The target was the putative molybdopterin converting factor, subunit 1, from Lentilactobacillus parafarraginis.

Target sequence: MMEVPIKLFAMLQEQLGPEVVISLPDSVTPSLIKTAMATVYPTAKASIDTARVAINQTFAVENQRYRLTAHDEVAIIPPVSGG

Starting nanobody, numbered sequentially along the chain: QVQLQESGGGLVAAGGSLRLSCAASGNTSGILIMGWYRQAPGKERELVASIYLGVSTDYADSVKGRFTISRDNAKNTVYLAMASLKPEDTAVYYCAAIAMIPLGPNSGRGKRIIYWGQGTQVTVSS

In silico complex, binder last:
Amino acid sequence: MMEVPIKLFAMLQEQLGPEVVISLPDSVTPSLIKTAMATVYPTAKASIDTARVAINQTFAVENQRYRLTAHDEVAIIPPVSGG
Amino acid sequence: QVQLQESGGGLVAAGGSLRLSCAASGNTSGILIMGWYRQAPGKERELVASIYLGVSTDYADSVKGRFTISRDNAKNTVYLAMASLKPEDTAVYYCAAIAMIPLGPNSGRGKRIIYWGQGTQVTVSS
């Protein structure tokens, strides 16, 4: 288990702030990260569901497993441009 | 705020099987981990199995290959299928749930809360 800072943008940043910290296993998929976020922040579920996960400034591949380390940067990026 | 309701314990012969269930009710938002602990007479409570959001599992070495944990996220229910039971598996089995609850809007932090069930007895004879 790791405490992972997750950077948030656009609508998610407005709803939840620029960064949140959640507990994750060290082996994750983009889907698991989004499900964990929606579990802790259910009012943001709709925005999370339409968003994409990025790891180290690269959009993560759906269904691929990633082993997170303390050096990795995780972001959730909504499909609409910021307002 | 969360209530855990265990079921499925009982008396079973060695080599037999049981399936434990634990349903979470009340304000279940934020539950990330559910699992099972056990406590035998004169011993400390120990982790048996845990599952993160229905996908990432962890097992005690003594139960690997015999016990299987699963979770239905929609029902907030965790199951423990126990096979090839041994007398040393005799214990009170406790359901646990670990939630992360946000401290407030834009805080970026949450608090971790653990909830416990009342326990269900499993007795493996001869």
């Amino acid at each position: 288990m790791m405490e992972v800072p997750i950077k948030l943008f656009a609508m998610l940043q407005e709803q939840l702030g620029p960064e949140v910290v959640i507990s994750l296993p060290d082996s994750v998929t983009p889907s698991l990260i989004k499900t964990a976020m929606a579990t802790v922040y259910p009012t943001a579920k709709a925005s999370i569901d339409t968003a994409r996960v990025a790891i180290n400034q690269t959009f993560a591949v759906e269904n691929q497993r990633y082993r997170l380390t303390a050096h990795d940067e995780v972001a959730i990026i909504p499909p609409v441009s910021g307002g | 705020q969360v209530q855990l309701q265990e079921s499925g314990g009982g008396l079973v012969a060695a080599g037999g099987s049981l399936r434990l269930s634990c349903a979470a009710s009340g304000n279940t938002s934020g539950i990330l981990i559910m699992g099972w602990y056990r406590q035998a007479p004169g011993k400390e409570r120990e982790l048996v199995a845990s599952i993160y959001l229905g996908v990432s599992t962890d097992y005690a070495d003594s139960v690997k290959g015999r016990f299987t944990i699963s979770r239905d996220n929609a029902k907030n229910t965790v199951y423990l299928a126990m096979a090839s039971l041994k007398p040393e598996d005799t214990a009170v089995y406790y359901c646990a749930a670990i939630a992360m609850i946000p401290l407030g809007p834009n805080s970026g932090r949450g608090k971790r809360i653990i909830y416990w069930g009342q326990g269900t007895q499993v007795t493996v004879s001869s």

All structures and outcomes were predicted by computation, and none was measured by experiment.

The first design made L32K+Y52V+L53Q in the starting binder, which served as the template. Binder L32, in CDR1, lay against target A36, T39 and V40. In CDR2, Y52 covered target M1, S23, L24, P25 and L32 and hydrogen-bonded to the S23 backbone, while L53 met target L32, T35 and A36. With these mutations, the binder was predicted to bind far less tightly, and the model could not place it reliably. Putting charged and polar groups against a largely nonpolar surface while removing an aromatic ring was probably costly, though the blame could not be divided.

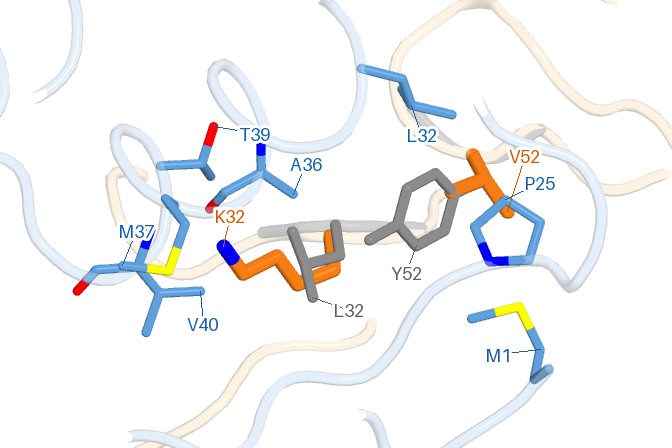
Y52V and L32K laid onto the earlier pose near target M1, P25, L32, A36 and V40, with old side chains gray, new ones orange and target residues blue. Here and below, any dashes link polar atoms that lie close in one sampled model; the discussion ignores those that don't recur across predictions.

Next came L32Y+P102I. Binder L32 rested on target A36, T39 and V40, and P102, in CDR3, on target V40 and Y41. This binder was modelled as binding much more loosely than the template, again without a dependable pose. Tyrosine may have been too bulky against the target helix, or the loop may have needed the rigidity of proline.

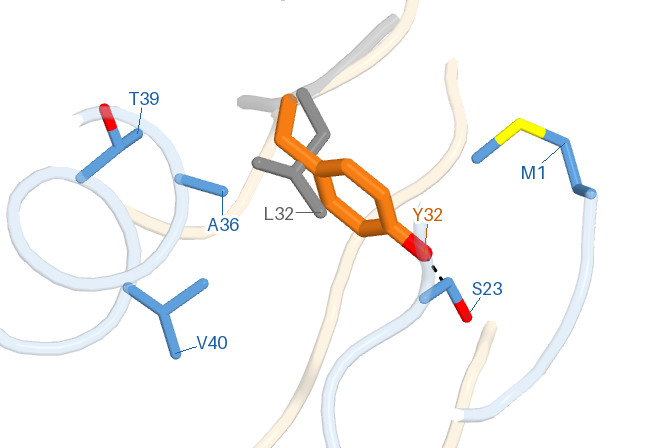
L32Y with target M1, S23, A36, T39 and V40.

In V55F+S56I+M100Y, the original CDR2 residues V55 and S56 touched target L32 and P25, respectively, and M100 in CDR3 lay on target I22 and V40. Per the model, binding moved sharply downward, and the complex had no trustworthy arrangement. Each mutation added bulk, so crowding was a plausible cause.

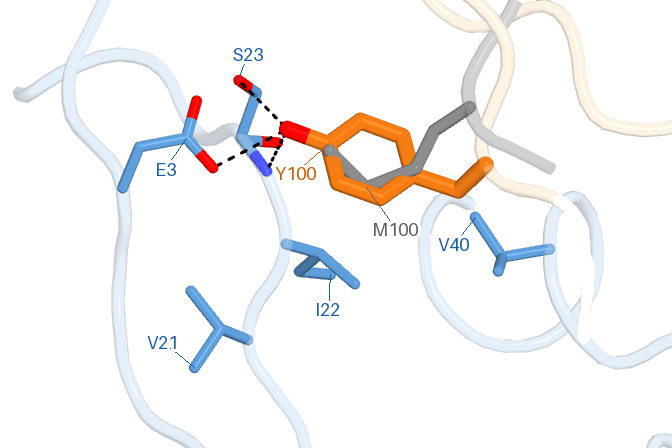
M100Y with target E3, V21, I22, S23 and V40.

G30H gave a side chain to a CDR1 glycine whose backbone hydrogen-bonded to that of target T39. The short version was likely worse binding. H30 hydrogen-bonded to the backbone of target T39 and V40 and leaned on P42, so the contacts did not explain the decline. Glycine may have allowed a loop shape that other residues adopt less easily.

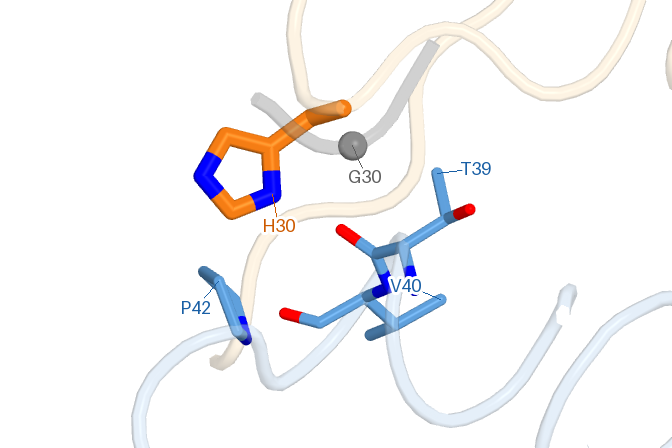
G30H with target T39, V40 and P42.

The design S56A+P102V altered the serine beside target P25 and the proline on target V40 and Y41. The binder appeared, in the prediction, to bind less tightly. A56 still met P25, but V102 retained only Y41. Losing the contact with V40 may have mattered, although neither mutation was tested alone.

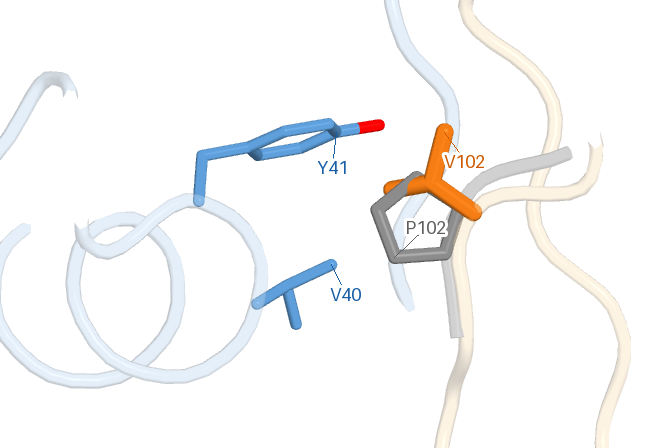
P102V with target V40 and Y41.

L53S changed only the CDR2 leucine that sat against target L32, T35 and A36. Binding was computed to be far looser than with the template, and no reliable pose emerged. This single mutation suggested that the target helix needed a substantial hydrophobic partner here, which a small polar serine could not supply.

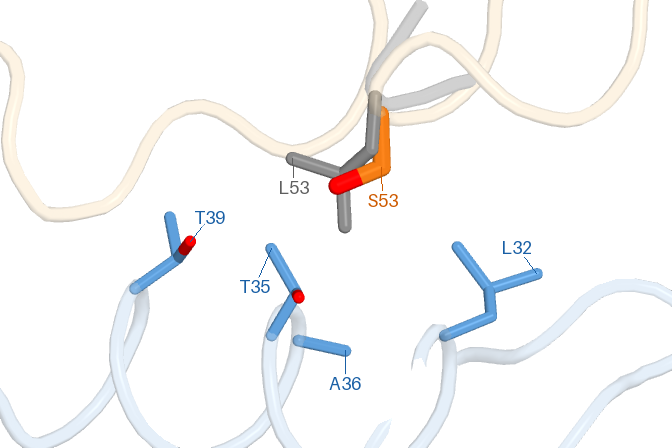
L53S laid onto the earlier pose, with target L32, T35, A36 and T39.

N106Q lengthened a CDR3 side chain that only grazed target E14, Q15, L16 and G17. Per the model, binding relative to the template moved upward. Q106 hydrogen-bonded to the backbone of E14 and settled against L16 and G17, so the extra methylene probably brought the amide within reach. This design became the template.

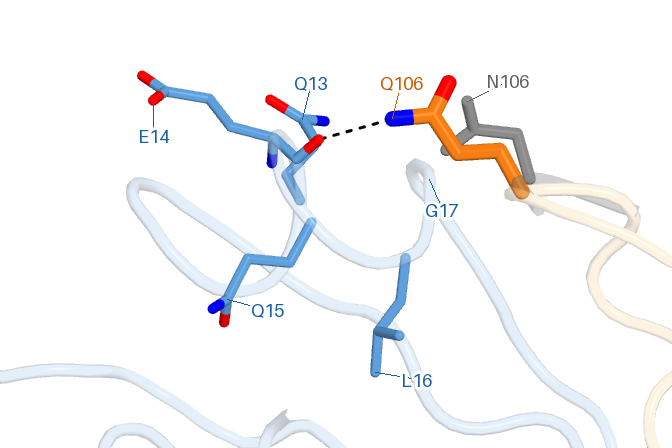
N106Q with target E14, Q15, L16 and G17.

I98F+G110A+R112K lay entirely in CDR3. Binder I98 and G110 had no persistent contact with the target, whereas R112 formed a salt bridge with target E3 and a hydrogen bond to S23. The prediction, in short, was better binding. F98 reached target S23, A110 brushed Y41, and K112 kept the salt bridge without the hydrogen bond. Binder M100 also gained contact with S23, while R109 lost contact with target V21. Closer packing around S23 may have outweighed the losses, but no single mutation could take the credit. All three were carried into the new template.

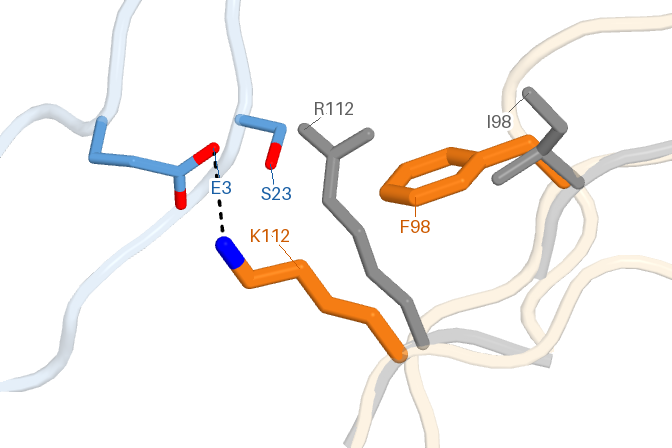
R112K and I98F with target E3 and S23.

G30I+P102M replaced the glycine bonded to the backbone of target T39 and the proline resting on target V40 and Y41. With this pair, the binder was expected to bind less tightly. I30 only skimmed T39, and M102 met Y41 and P42 but no longer V40. As with valine at binder position 102, the decline came with the loss of V40, though replacing the glycine could also have accounted for it.

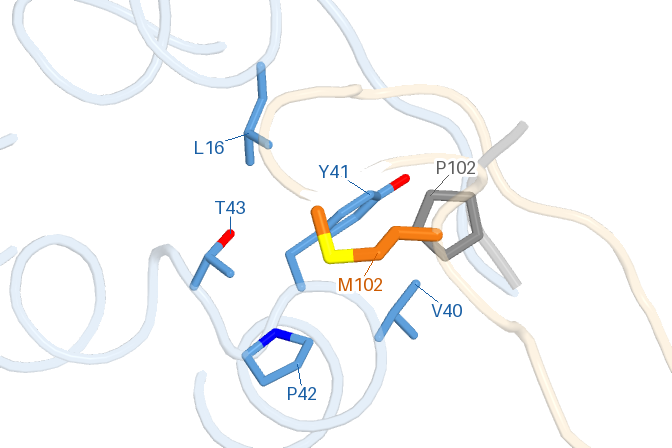
P102M with target V40, Y41, P42 and T43.

K112H exchanged the lysine that formed the salt bridge with target E3. The resulting binder was predicted to bind more loosely. H112 hydrogen-bonded to target S23, but the salt bridge was gone. Histidine is shorter than lysine or arginine and mostly uncharged at neutral pH, so a long, positive side chain seemed the better partner for E3.

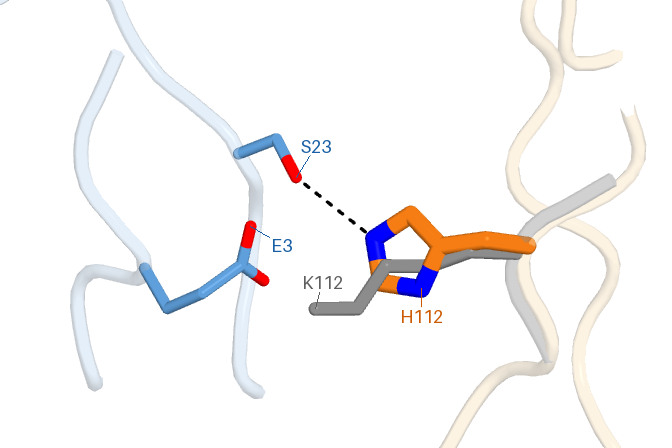
K112H with target E3 and S23.

In I33S+Q106N, the CDR1 isoleucine touched target M1, and the CDR3 glutamine lay against target L16 and hydrogen-bonded to the E14 backbone. Modelled binding moved upward. S33 still met M1, and binder F98 now reached it too, while the restored N106 only grazed target Q15 and L16. Binder G30 lost its hydrogen bond to target T39. The smaller residue at position 33 may have made room for F98 against M1, although I33S was not tested alone. This design became the template, so the earlier glutamine was dropped.

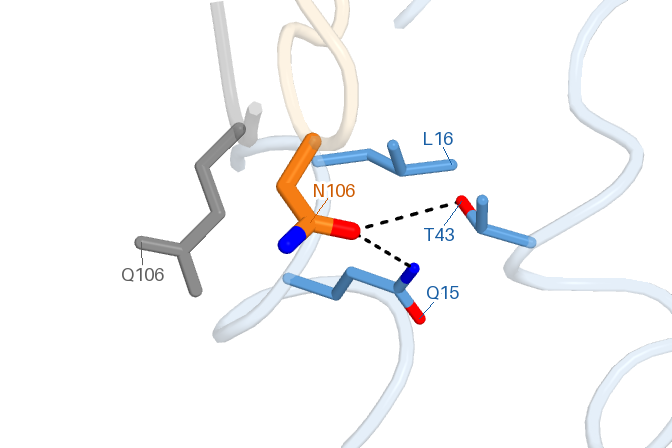
Q106N, with the old binder laid onto the new pose, near target Q15, L16 and T43.

L32G removed the binder side chain that covered target A36, T39 and V40. The short version was likely much worse binding, and the model found no convincing placement. Glycine would leave that patch uncovered and make the loop more flexible. Together with the designs containing lysine and tyrosine here, this suggested a need for a medium-sized aliphatic residue.

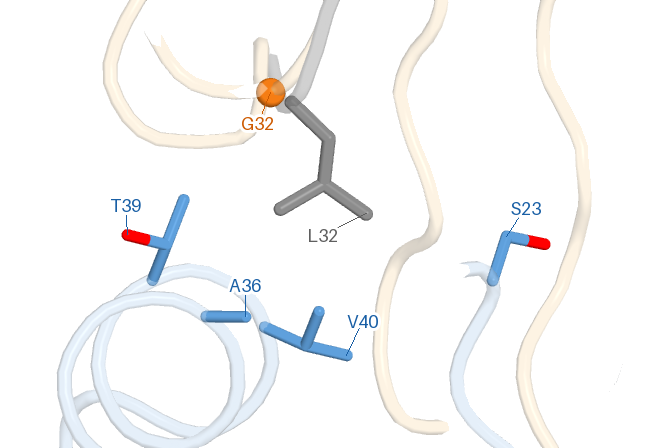
L32G laid onto the earlier pose, with target S23, A36, T39 and V40.

M100F replaced the methionine lying across target I22, S23 and V40. With this mutation, the binder was predicted to bind less tightly. F100 touched the same residues, so the contacts offered no explanation. A flexible chain may have fitted this surface better than a rigid ring, in keeping with the earlier design containing M100Y.

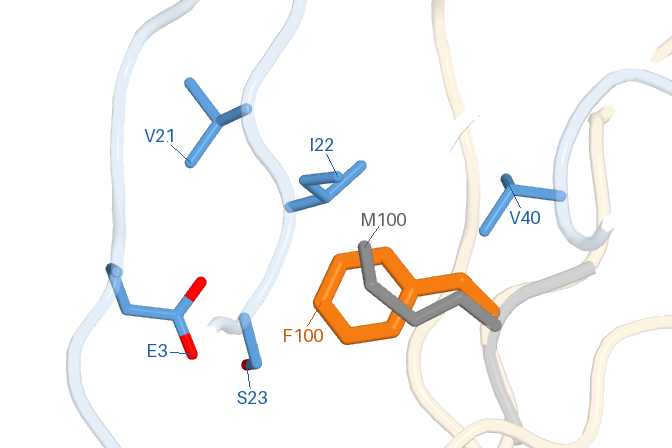
M100F with target I22, S23 and V40.

N106Y put a ring in place of the asparagine that lightly touched target Q15 and L16. This binder was computed to bind about as well as the template, which was retained. Y106 merely brushed Q15. The position probably lay at the rim, where a large side chain could be accommodated without contributing much.

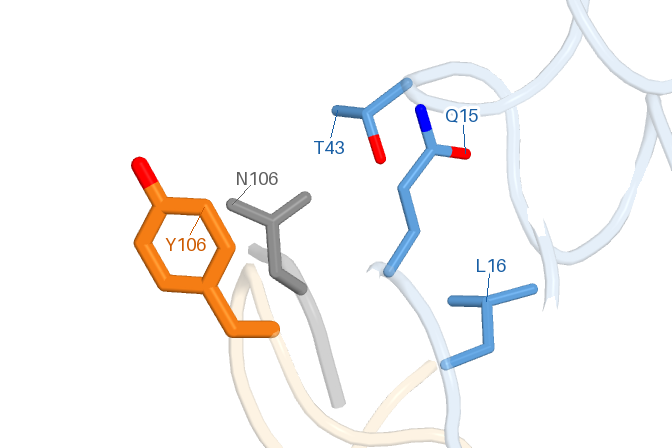
N106Y with target Q15, L16 and T43.

S33T+S107A changed two binder serines, S33 against target M1 and S107, in CDR3, in faint contact with target L16 and Y41. Per the model, binding moved downward. T33 made only marginal contact with M1, while A107 kept the same faint contacts. Threonine, branched like the original isoleucine, may have fitted less well beside M1, but the loss of the S107 hydroxyl could not be excluded as a cause.

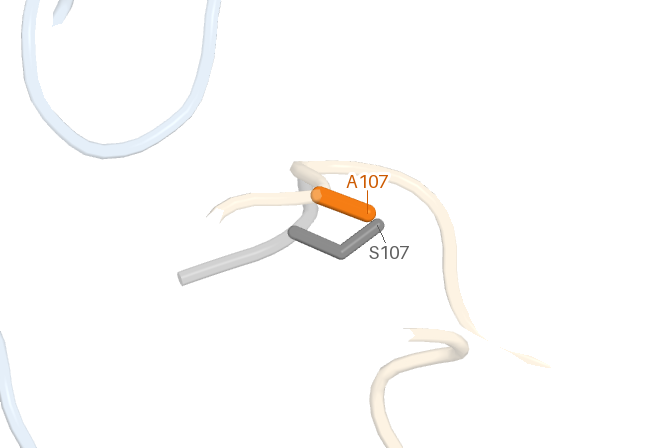
S107A, with no target residue close enough to be drawn.

The next design was L53N+G108R. Binder L53 lay against target L32, T35 and A36. The backbone of G108 in CDR3, which had paired with target V21 in the starting design, by now hydrogen-bonded to the L16 backbone and to Y41. In short, much worse binding was predicted. N53 only skimmed the leucine's former partners and T39, R108 kept the bond to Y41 but not to L16, and binder S56 lost contact with target P25. The result agreed with L53S in pointing to a need for nonpolar packing, and the arginine may also have disturbed the loop.

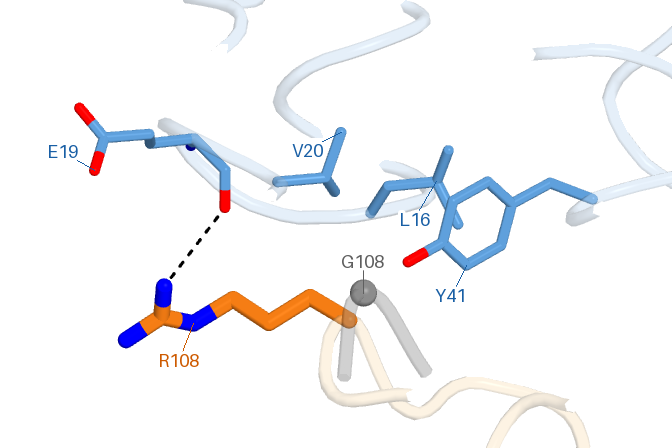
G108R with target L16, E19, V20 and Y41.

S33D+A110Y replaced the serine against target M1 and the alanine that brushed target V40 and Y41. With these mutations, the binder was expected to bind far less tightly. D33 still met M1, and Y110 hydrogen-bonded to target E3 and lay on V21, but binder G108 lost its hydrogen bonds to target L16 and Y41. The tyrosine may have gained its contacts by pulling CDR3 out of position, and a charge beside the methionine may have added to the cost.

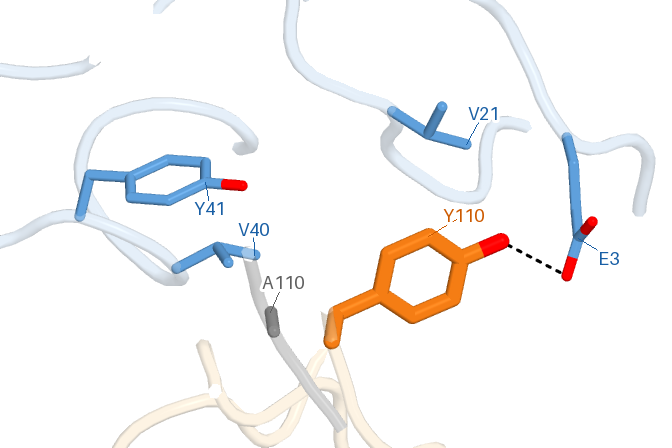
A110Y with target E3, V21, V40 and Y41.

Y52L replaced the CDR2 tyrosine that spread over target M1, S23, L24, P25, L32 and A36 and hydrogen-bonded to the S23 backbone. Predicted binding was looser than with the template. L52 kept target M1, P25 and L32 but lost the rest, including the hydrogen bond, and binder S33 lost contact with M1. Hydrophobicity alone seemed insufficient, probably because this site used both the breadth of the ring and its hydroxyl.

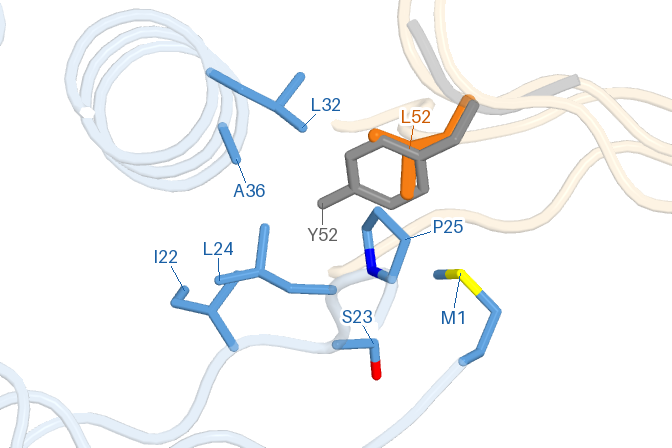
Y52L with target M1, S23, L24, P25, L32 and A36.

The best design overall carried I33S+I98F+G110A+R112K. It had a confidently modelled interface and was predicted to bind far better than the starting nanobody.

Final sequence: QVQLQESGGGLVAAGGSLRLSCAASGNTSGILSMGWYRQAPGKERELVASIYLGVSTDYADSVKGRFTISRDNAKNTVYLAMASLKPEDTAVYYCAAFAMIPLGPNSGRAKKIIYWGQGTQVTVSS

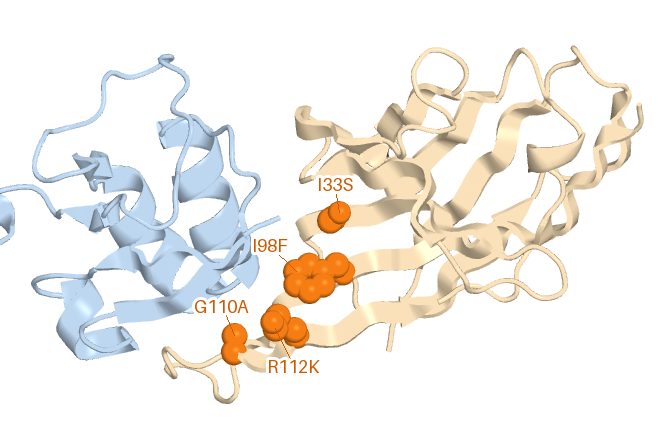
The whole final complex, with the target pale blue, the binder pale orange and the side chains that differ from the start as orange spheres.

The predictions favored a binder that covered the target's helical face from L32 to V40 with aliphatic side chains. Leucines at binder positions 32 and 53 seemed central, since every design replacing either fared far worse. Beside them, the model preferred tyrosine at 52, spanning target M1 and S23 to P25 and bonding to the S23 backbone. In CDR3 it favored flexible methionine at 100 over target I22, S23 and V40, and a long positive side chain at 112 for target E3. A small serine at 33 and phenylalanine at 98 suited the area around target M1, and proline at 102 suited V40 and Y41, although these were judged only alongside other mutations.

The predictions also favored keeping glycine at binder position 30 and, less certainly, glycine at 108 and a small residue at 110, which left the CDR3 backbone able to bond with target L16 and Y41. Position 106 was comparatively tolerant. They argued against polar or very small replacements for the leucines, a ring at 100, loss of the charge at 112, and bulky side chains that gained contacts while the loop lost its backbone hydrogen bonds.